Our starting design is a nanobody modelled against a bacterial response regulatory domain-containing protein, with its second and third binding loops, CDR2 and CDR3, making most of the contact.

Here is the target: MAKVLFIDDRLDEVIRQWQSSGCASNHELLPLEPFDSIERTCQMVNTFEPDVILIGYGLGKPDITGADVIRSLHEGGYSGYIIANSGSGTEQFNRAGVEIDGTANRSPRDLQKVVNNLTERRREK

And here is the nanobody: QVQLVESGGGSVQAGGSLRLSCAASGNISSIKFMGWFRQGPGKEREGVASIYTRLGVTYYTDSVKGRFTISQDNAKNTIYLQMNSLKPEDTAMYFCAGSELAAAGVYLSDLWDYWGRGTQVTVSS

Predicted structure:
Amino acid sequence: MAKVLFIDDRLDEVIRQWQSSGCASNHELLPLEPFDSIERTCQMVNTFEPDVILIGYGLGKPDITGADVIRSLHEGGYSGYIIANSGSGTEQFNRAGVEIDGTANRSPRDLQKVVNNLTERRREK
Amino acid sequence: QVQLVESGGGSVQAGGSLRLSCAASGNISSIKFMGWFRQGPGKEREGVASIYTRLGVTYYTDSVKGRFTISQDNAKNTIYLQMNSLKPEDTAMYFCAGSELAAAGVYLSDLWDYWGRGTQVTVSS
């Protein structure tokens, strides 16, 4: 069972994607609208200690993108997985110079595949 | 502007059950999550269970999974906490809370905007 933090400004779409993926019976979801402060977002990450962070690039904030959050998480030592949940795939994150571990592309099937594969790798260690 | 009123607390022997209710009133249209927190003697307030009210998705802290059930009646703007198989360590003041942002379970109580006055639950051994 993995802890999944899902950061997006469209919570209803996130929750529907999660429910349609079949992950709810095996994993814990914390859906999170982004804060105006990256510091508060990082505090939530530190408290929840997610195994996987799913994050969109556009977060409905004029000054903050998903890449800004990822950069701060990496600087803060987050050691879990980061998965892009964007319709445009990885391109925006690559241009921003941040590393991600995969994409869910707003697809319940891709989300299920990614989350299950990552948790299986951890169990095999 | 927003009022949360808890009821249903009381005393019970270990193994017993209680059902808490929390009625919300006022300008509640912006509330996305409702939930239950508890505070035992000399302890920090901790999350117990929460629900994303629009879709009915539920979240639980590990210590209550399988024993407690959060539910809602949207027609009455009310959430419930059915507490079964109660243990002495469940003894606490239970608070209803509402959030305009996503927060679940044991996570950052300062992310929750509205709070009830609490209802006492006492479980004797």
């Amino acid at each position: 069972m993995a802890k999944v933090l899902f950061i997006d400004d469209r919570l209803d779409e996130v929750i529907r994607q999660w429910q349609s993926s079949g992950c709810a019976s095996n994993h814990e979801l914390l859906p999170l609208e982004p804060f105006d402060s990256i510091e508060r977002t990082c505090q939530m990450v530190n408290t929840f200690e997610p195994d996987v962070i799913l994050i969109g690039y556009g977060l409905g904030k004029p000054d903050i993108t998903g890449a800004d959050v990822i950069r701060s998480l990496h600087e803060g030592g987050y050691s879990g997985y980061i998965i892009a949940n964007s319709g445009s795939g990885t391109e925006q994150f690559n241009r921003a110079g941040v590393e991600i571990d995969g994409t869910a592309n707003r697809s319940p099937r891709d989300l299920q595949k990614v989350v299950n594969n990552l948790t299986e790798r951890r169990r095999e260690k | 502007q927003v009022q949360l009123v808890e009821s249903g607390g009381g005393s019970v022997q270990a193994g017993g059950s209680l059902r808490l209710s929390c009625a919300a009133s006022g300008n509640i249209s912006s509330i996305k999550f409702m939930g239950w927190f508890r505070q035992g003697p000399g302890k920090e307030r901790e999350g117990v269970a929460s629900i994303y009210t629009r879709l009915g998705v539920t979240y639980y802290t590990d210590s209550v999974k399988g024993r407690f059930t959060i539910s809602q009646d949207n027609a009455k703007n009310t959430i419930y906490l059915q507490m079964n198989s109660l243990k002495p360590e469940d003894t606490a003041m239970y608070f209803c809370a509402g959030s305009e942002l996503a927060a679940a379970g044991v996570y950052l109580s300062d992310l929750w905007d509205y709070w009830g006055r609490g209802t006492q639950v006492t479980v004797s051994s």

Numbering runs sequentially along each chain, not by an antibody scheme. All structures and outcomes come from computation, with nothing measured by experiment.

In CDR2, Tyr52, Leu55 and Val57 gather around target Ile15, while Tyr52 hydrogen-bonds to target Asp12 and Arg54 forms a salt bridge with it. In CDR3, Ala102 rests on target Leu11, and Tyr107, Leu108 and Leu111 cover target Phe35, Met44, Thr47 and Phe48. From CDR1, Lys32 pairs with target Glu33.

We begin with the mutant p.Tyr52Ile plus p.Leu108Phe, whose predicted binding is diminished. Isoleucine cannot supply the tyrosine's hydrogen bond to target Asp12, and phenylalanine may crowd target Met44 and Thr47. This variant has no reliable pose, so both explanations are guesses. We keep the starting design.

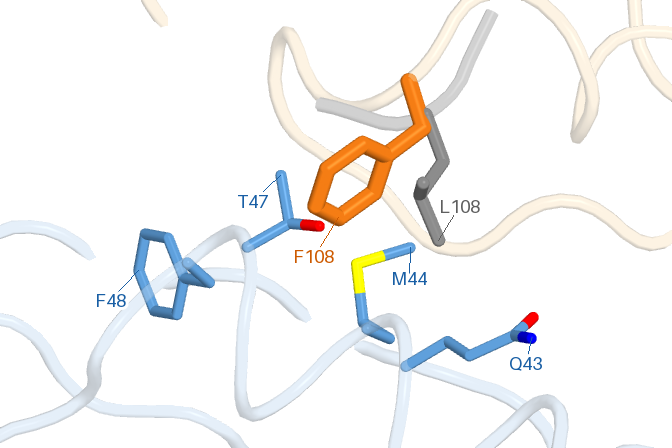
Here p.Leu108Phe is laid onto the earlier pose near Gln43, Met44, Thr47 and Phe48, with the old side chain gray, the new one orange and target residues blue. In every panel, a dashed line is a polar contact in that particular model; only those that persist from model to model count as bonds in the text.

Given p.Val57Phe and p.Tyr59Trp, the next variant is expected to surpass the starting design in binding. Valine reached target Ile15 and Gln19; phenylalanine keeps those and adds Trp18 and Leu29, greasy neighbours that suit a ring. Tyr59 only grazed the target, whereas tryptophan lies against target Pro31 and hydrogen-bonds to the backbone of Leu29. Although binder Leu108 loses target Thr47, the broader coverage plausibly compensates. Both mutations go forward.

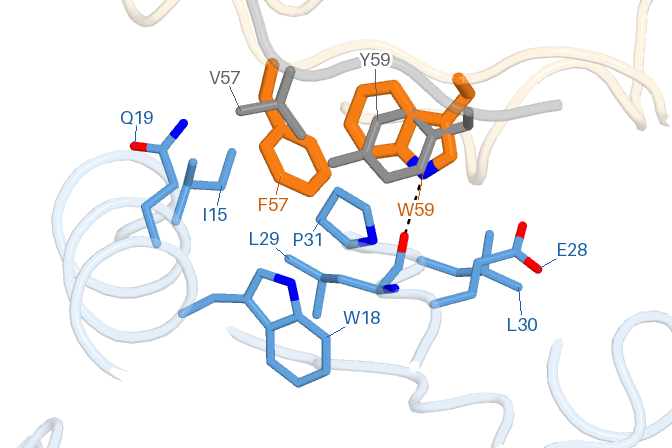
We see p.Val57Phe and p.Tyr59Trp with target Ile15, Trp18, Gln19, Leu29 and Pro31.

Per the model, p.Tyr52Lys with p.Ala102Tyr probably lowers affinity sharply against the best design so far. Both original residues touch target Leu11. A charged, flexible chain replaces the ring and a bulky ring replaces a methyl group, either of which could spoil that fit. No dependable pose emerges, and we discard the pair.

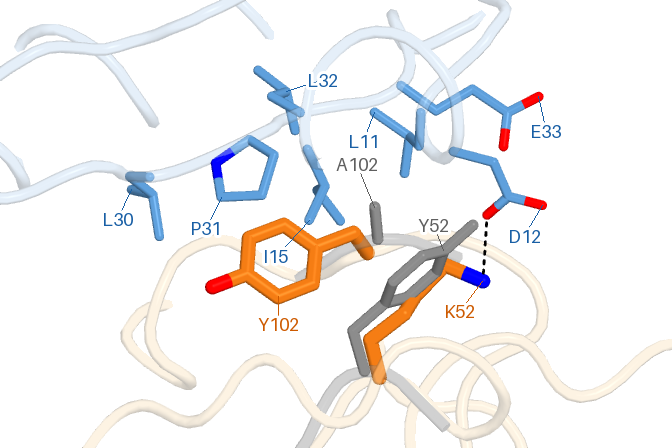
This shows p.Tyr52Lys and p.Ala102Tyr near target Leu11, Asp12, Ile15 and Glu33.

For p.Phe33Trp with p.Leu55Trp, the predicted change in binding is a large decrease. Binder Phe33 sits on target Leu11, and Leu55 against target Asp12, Ile15 and Arg16. Tryptophans may be too big for these places, though the model cannot place the variant with any certainty. Neither stays.

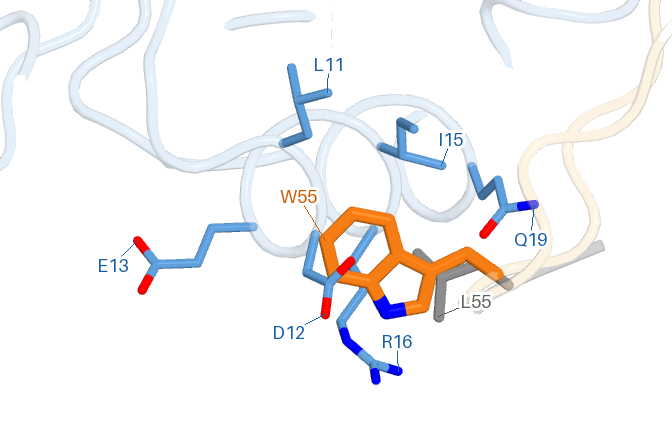
Here p.Leu55Trp is laid onto the earlier pose beside target Asp12, Ile15 and Arg16.

Next we model p.Tyr52Asn with p.Leu55Pro, which appears to impair binding severely. Asparagine lacks the ring that covered target Leu11 and Ile15, and proline shortens the neighbouring side chain while constraining the loop. Again there is no trustworthy pose to inspect, and we move on without them.

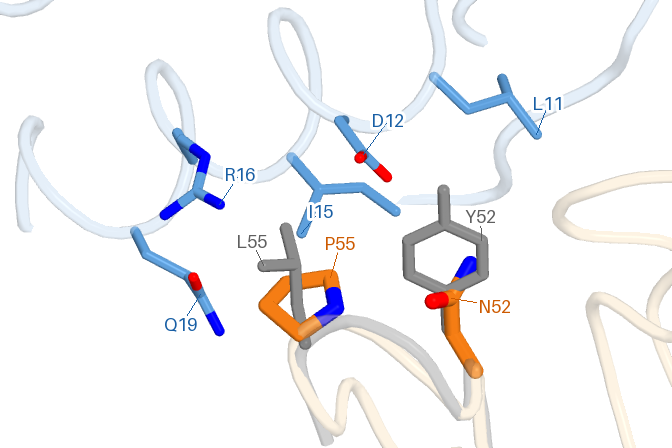
The earlier pose carries p.Tyr52Asn and p.Leu55Pro beside target Leu11, Asp12, Ile15 and Arg16.

In the mutant p.Tyr52His plus p.Leu111Phe, predicted binding is greatly diminished. Histidine is aromatic but shorter and more polar than tyrosine, so it may miss target Asp12. Phenylalanine may fit poorly where leucine met target Phe35 and Met44. The pose is unresolved, and the pair is dropped.

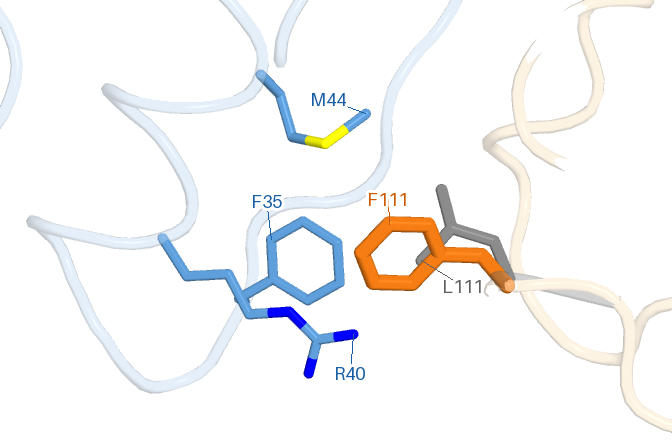
Here p.Leu111Phe is laid onto the earlier pose among target Phe35, Arg40 and Met44.

Given p.Gly105Met and p.Tyr107Arg, we expect binding to fall short of the best design so far. Methionine does reach target Leu30, Met44 and Phe48, where glycine hardly made contact. But arginine gives up the tyrosine's packing on target Leu30 and Phe48 and brings a positive charge near target Lys3. Binder Trp59 also shifts to target Glu28, losing its hydrogen bond and Pro31 contact. The losses seem to dominate, so we keep neither.

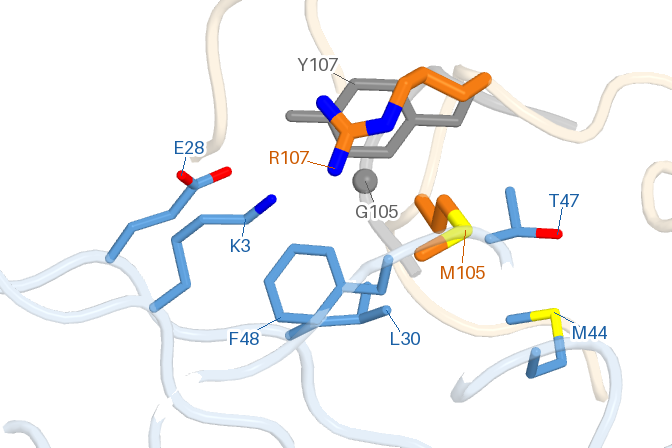
We see p.Gly105Met and p.Tyr107Arg with target Lys3, Leu30, Met44 and Phe48.

Per the model, p.Leu101Arg with p.Ala103His probably boosts affinity. The side chains explain little, since both positions only brush the target before and after, though arginine now lies near the oppositely charged target Glu33. Between them, binder Ala102 gains a backbone hydrogen bond to that glutamate, suggesting a better-seated loop. We carry both forward.

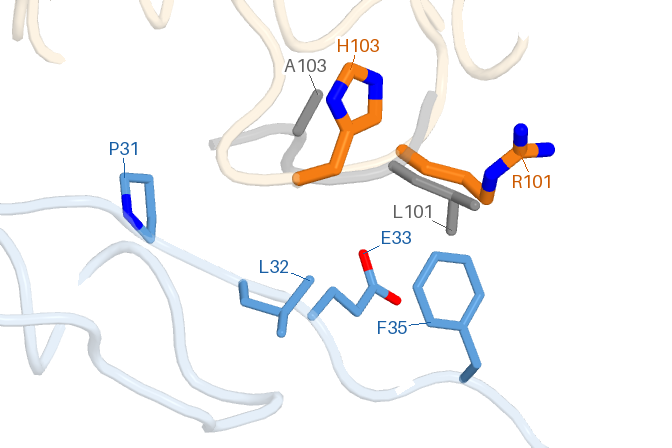
This shows p.Leu101Arg and p.Ala103His along target Pro31, Leu32, Glu33 and Phe35.

For p.Ser99Leu with p.Gly105Leu, the computed change in binding is an increase. Neither position makes lasting contact with the target, before or after, so their contacts don't explain it. Perhaps the leucines help shape CDR3. This becomes the best design so far.

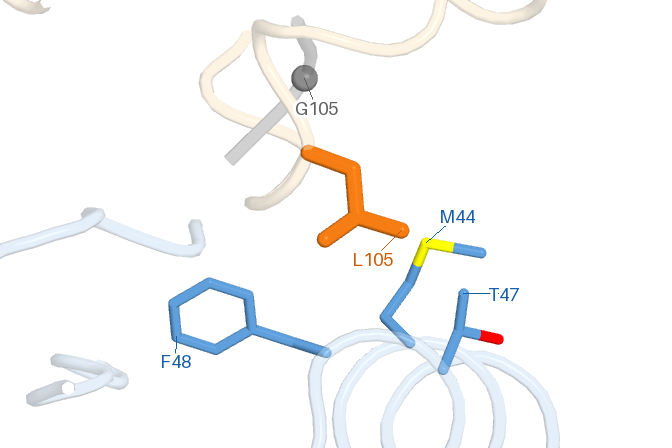
Here p.Gly105Leu appears with target Met44, Thr47 and Phe48.

What we model next is p.Leu55Asp with p.Leu105Ile, and it appears to weaken binding greatly. Aspartate removes hydrophobic cover from target Ile15 and puts negative charge near target Asp12, while isoleucine alters a position with no stable contact. That makes aspartate the likelier cause, but there is no reliable pose to check. Both leucines stay.

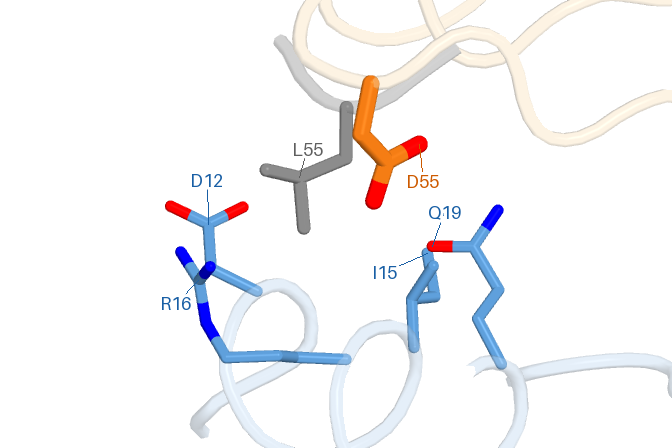
We see p.Leu55Asp near target Asp12, Ile15, Arg16 and Gln19.

The mutant p.Phe33Asn plus p.Trp59His has much diminished predicted binding. Trp59 by now only skims target Glu28 and Leu30; histidine packs against both and hydrogen-bonds to the glutamate. Asparagine, however, abandons target Leu11. Binder Tyr52 loses that leucine too, Lys32 loses its salt bridge, and Phe57 leaves target Trp18. New contacts, including a salt bridge from binder Lys65 to target Glu28, apparently cannot compensate. We reject the pair.

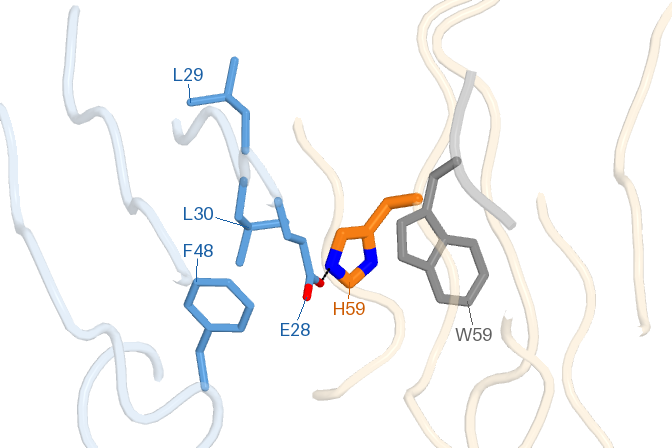
This shows p.Trp59His beside target Glu28, Leu29 and Leu30.

Given p.Ala102Asn and p.His103Asp, the variant is expected to bind far less well than the best design so far. In that design, Ala102 nestles against target Leu11, Pro31 and Glu33, with backbone hydrogen bonds to the glutamate. Asparagine retains only Glu33, and those backbone bonds disappear. Aspartate still touches target Phe35, as histidine did, but brings negative charge near Glu33. Binder Arg101 also loses its bond to the backbone of target Pro34, suggesting the loop is unseated. Neither is kept.

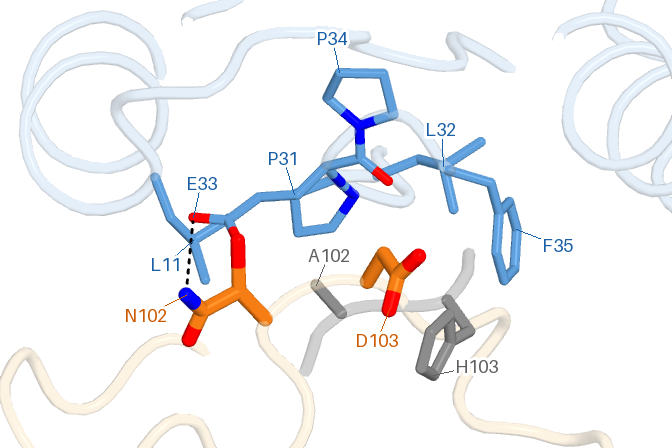
Here p.Ala102Asn and p.His103Asp face target Leu11, Pro31, Glu33, Pro34 and Phe35.

Per the model, p.Tyr52Trp with p.Leu108Val probably lowers affinity a great deal. Leu108 now just grazes target Thr47, so suspicion falls on tryptophan, which is bulkier than tyrosine and lacks its hydroxyl for target Asp12. With no convincing pose, that remains an inference. We leave both behind.

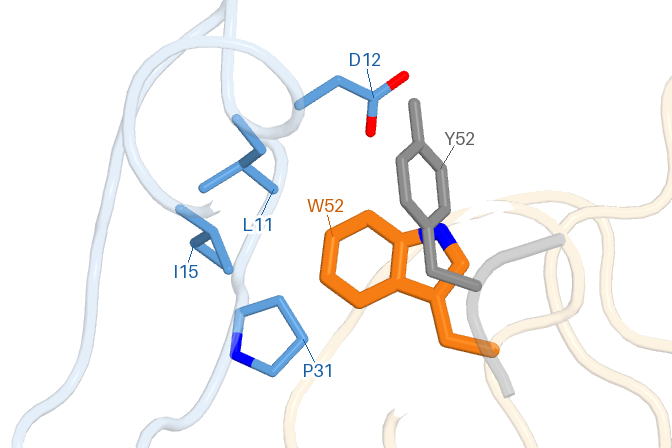
We see p.Tyr52Trp with target Leu11, Asp12, Ile15 and Pro31.

For p.Trp59Tyr with p.His103Ala, the predicted change in binding is a steep decrease. Tyrosine gains a hydrogen bond to target Glu28 and packs on Leu30, but alanine cannot reach target Phe35 as histidine did. Binder Ala102 loses packing on target Pro31 and Glu33, and Tyr107 leaves target Leu30. The disturbed CDR3 may outweigh the new bond, and both reversions are dropped.

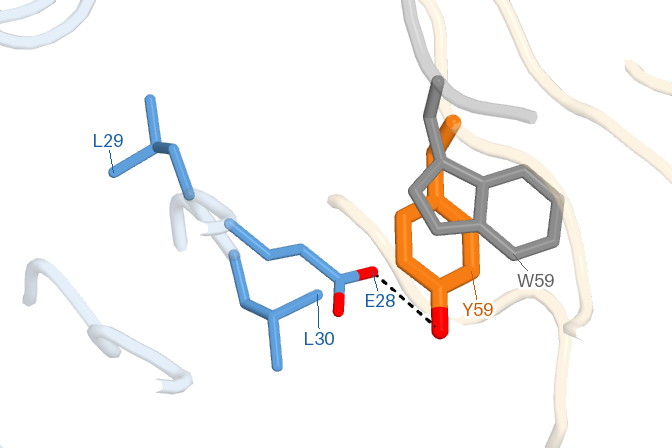
This shows p.Trp59Tyr near target Glu28, Leu29 and Leu30.

Now we model p.Leu55Thr with p.Phe57Ile, which appears to impair binding. Threonine keeps target Ile15 and Arg16 but loses Asp12, and isoleucine keeps target Ile15 but loses Trp18 and Leu29. The smaller side chains seem to cover too little, so neither is adopted.

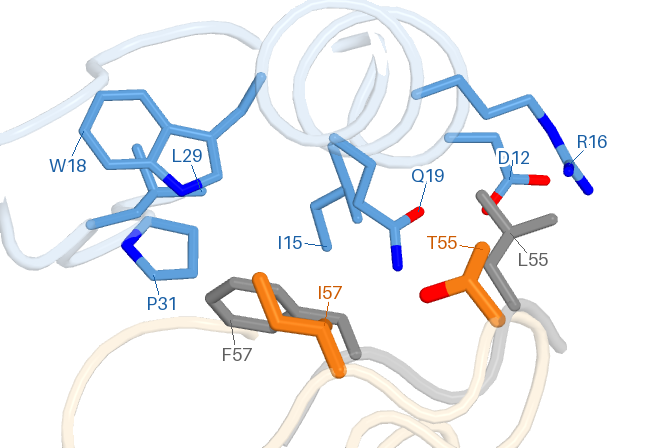
Here p.Leu55Thr and p.Phe57Ile sit by target Asp12, Ile15, Arg16, Trp18 and Leu29.

The best design overall therefore carries p.Val57Phe, p.Tyr59Trp, p.Ser99Leu, p.Leu101Arg, p.Ala103His and p.Gly105Leu. It is predicted to bind far better than the start, with moderate confidence in its interface.

Its sequence is: QVQLVESGGGSVQAGGSLRLSCAASGNISSIKFMGWFRQGPGKEREGVASIYTRLGFTWYTDSVKGRFTISQDNAKNTIYLQMNSLKPEDTAMYFCAGLERAHALVYLSDLWDYWGRGTQVTVSS

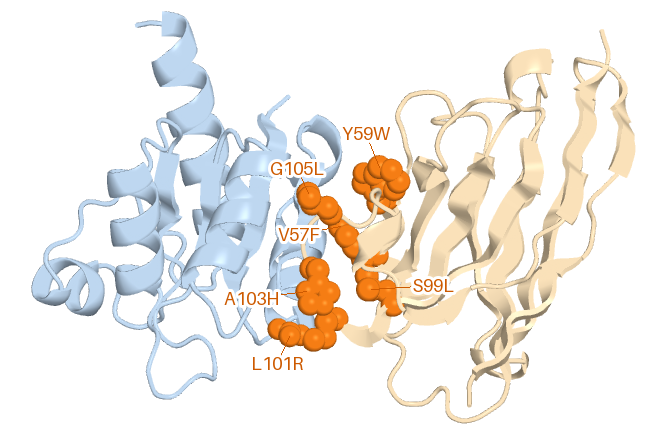
The whole final complex has the target pale blue, the binder pale orange and the changed side chains as orange spheres.

So what does this target want? Because mutations came in pairs, single positions are judged by inference. Around target Leu11, Asp12 and Ile15, the predictions favor binder Phe33, Tyr52 and Leu55 for hydrophobic cover, with the tyrosine's hydroxyl and Arg54 meeting the aspartate. They favor a ring at binder position 57 that reaches target Trp18 and Leu29.

Along target Pro31 to Phe35, they favor a small Ala102, with backbone hydrogen bonds from it and Ala104, flanked by Arg101 and His103, while Lys32 pairs with target Glu33. Binder Tyr107 and Leu111 cover the greasy patch of target Leu30, Met44 and Phe48.

The predictions argue against replacing Tyr52 or Leu55, enlarging Ala102, or trading hydrophobic cover for charge. A new hydrogen bond to target Glu28 seems a poor bargain when the rest of the interface loosens.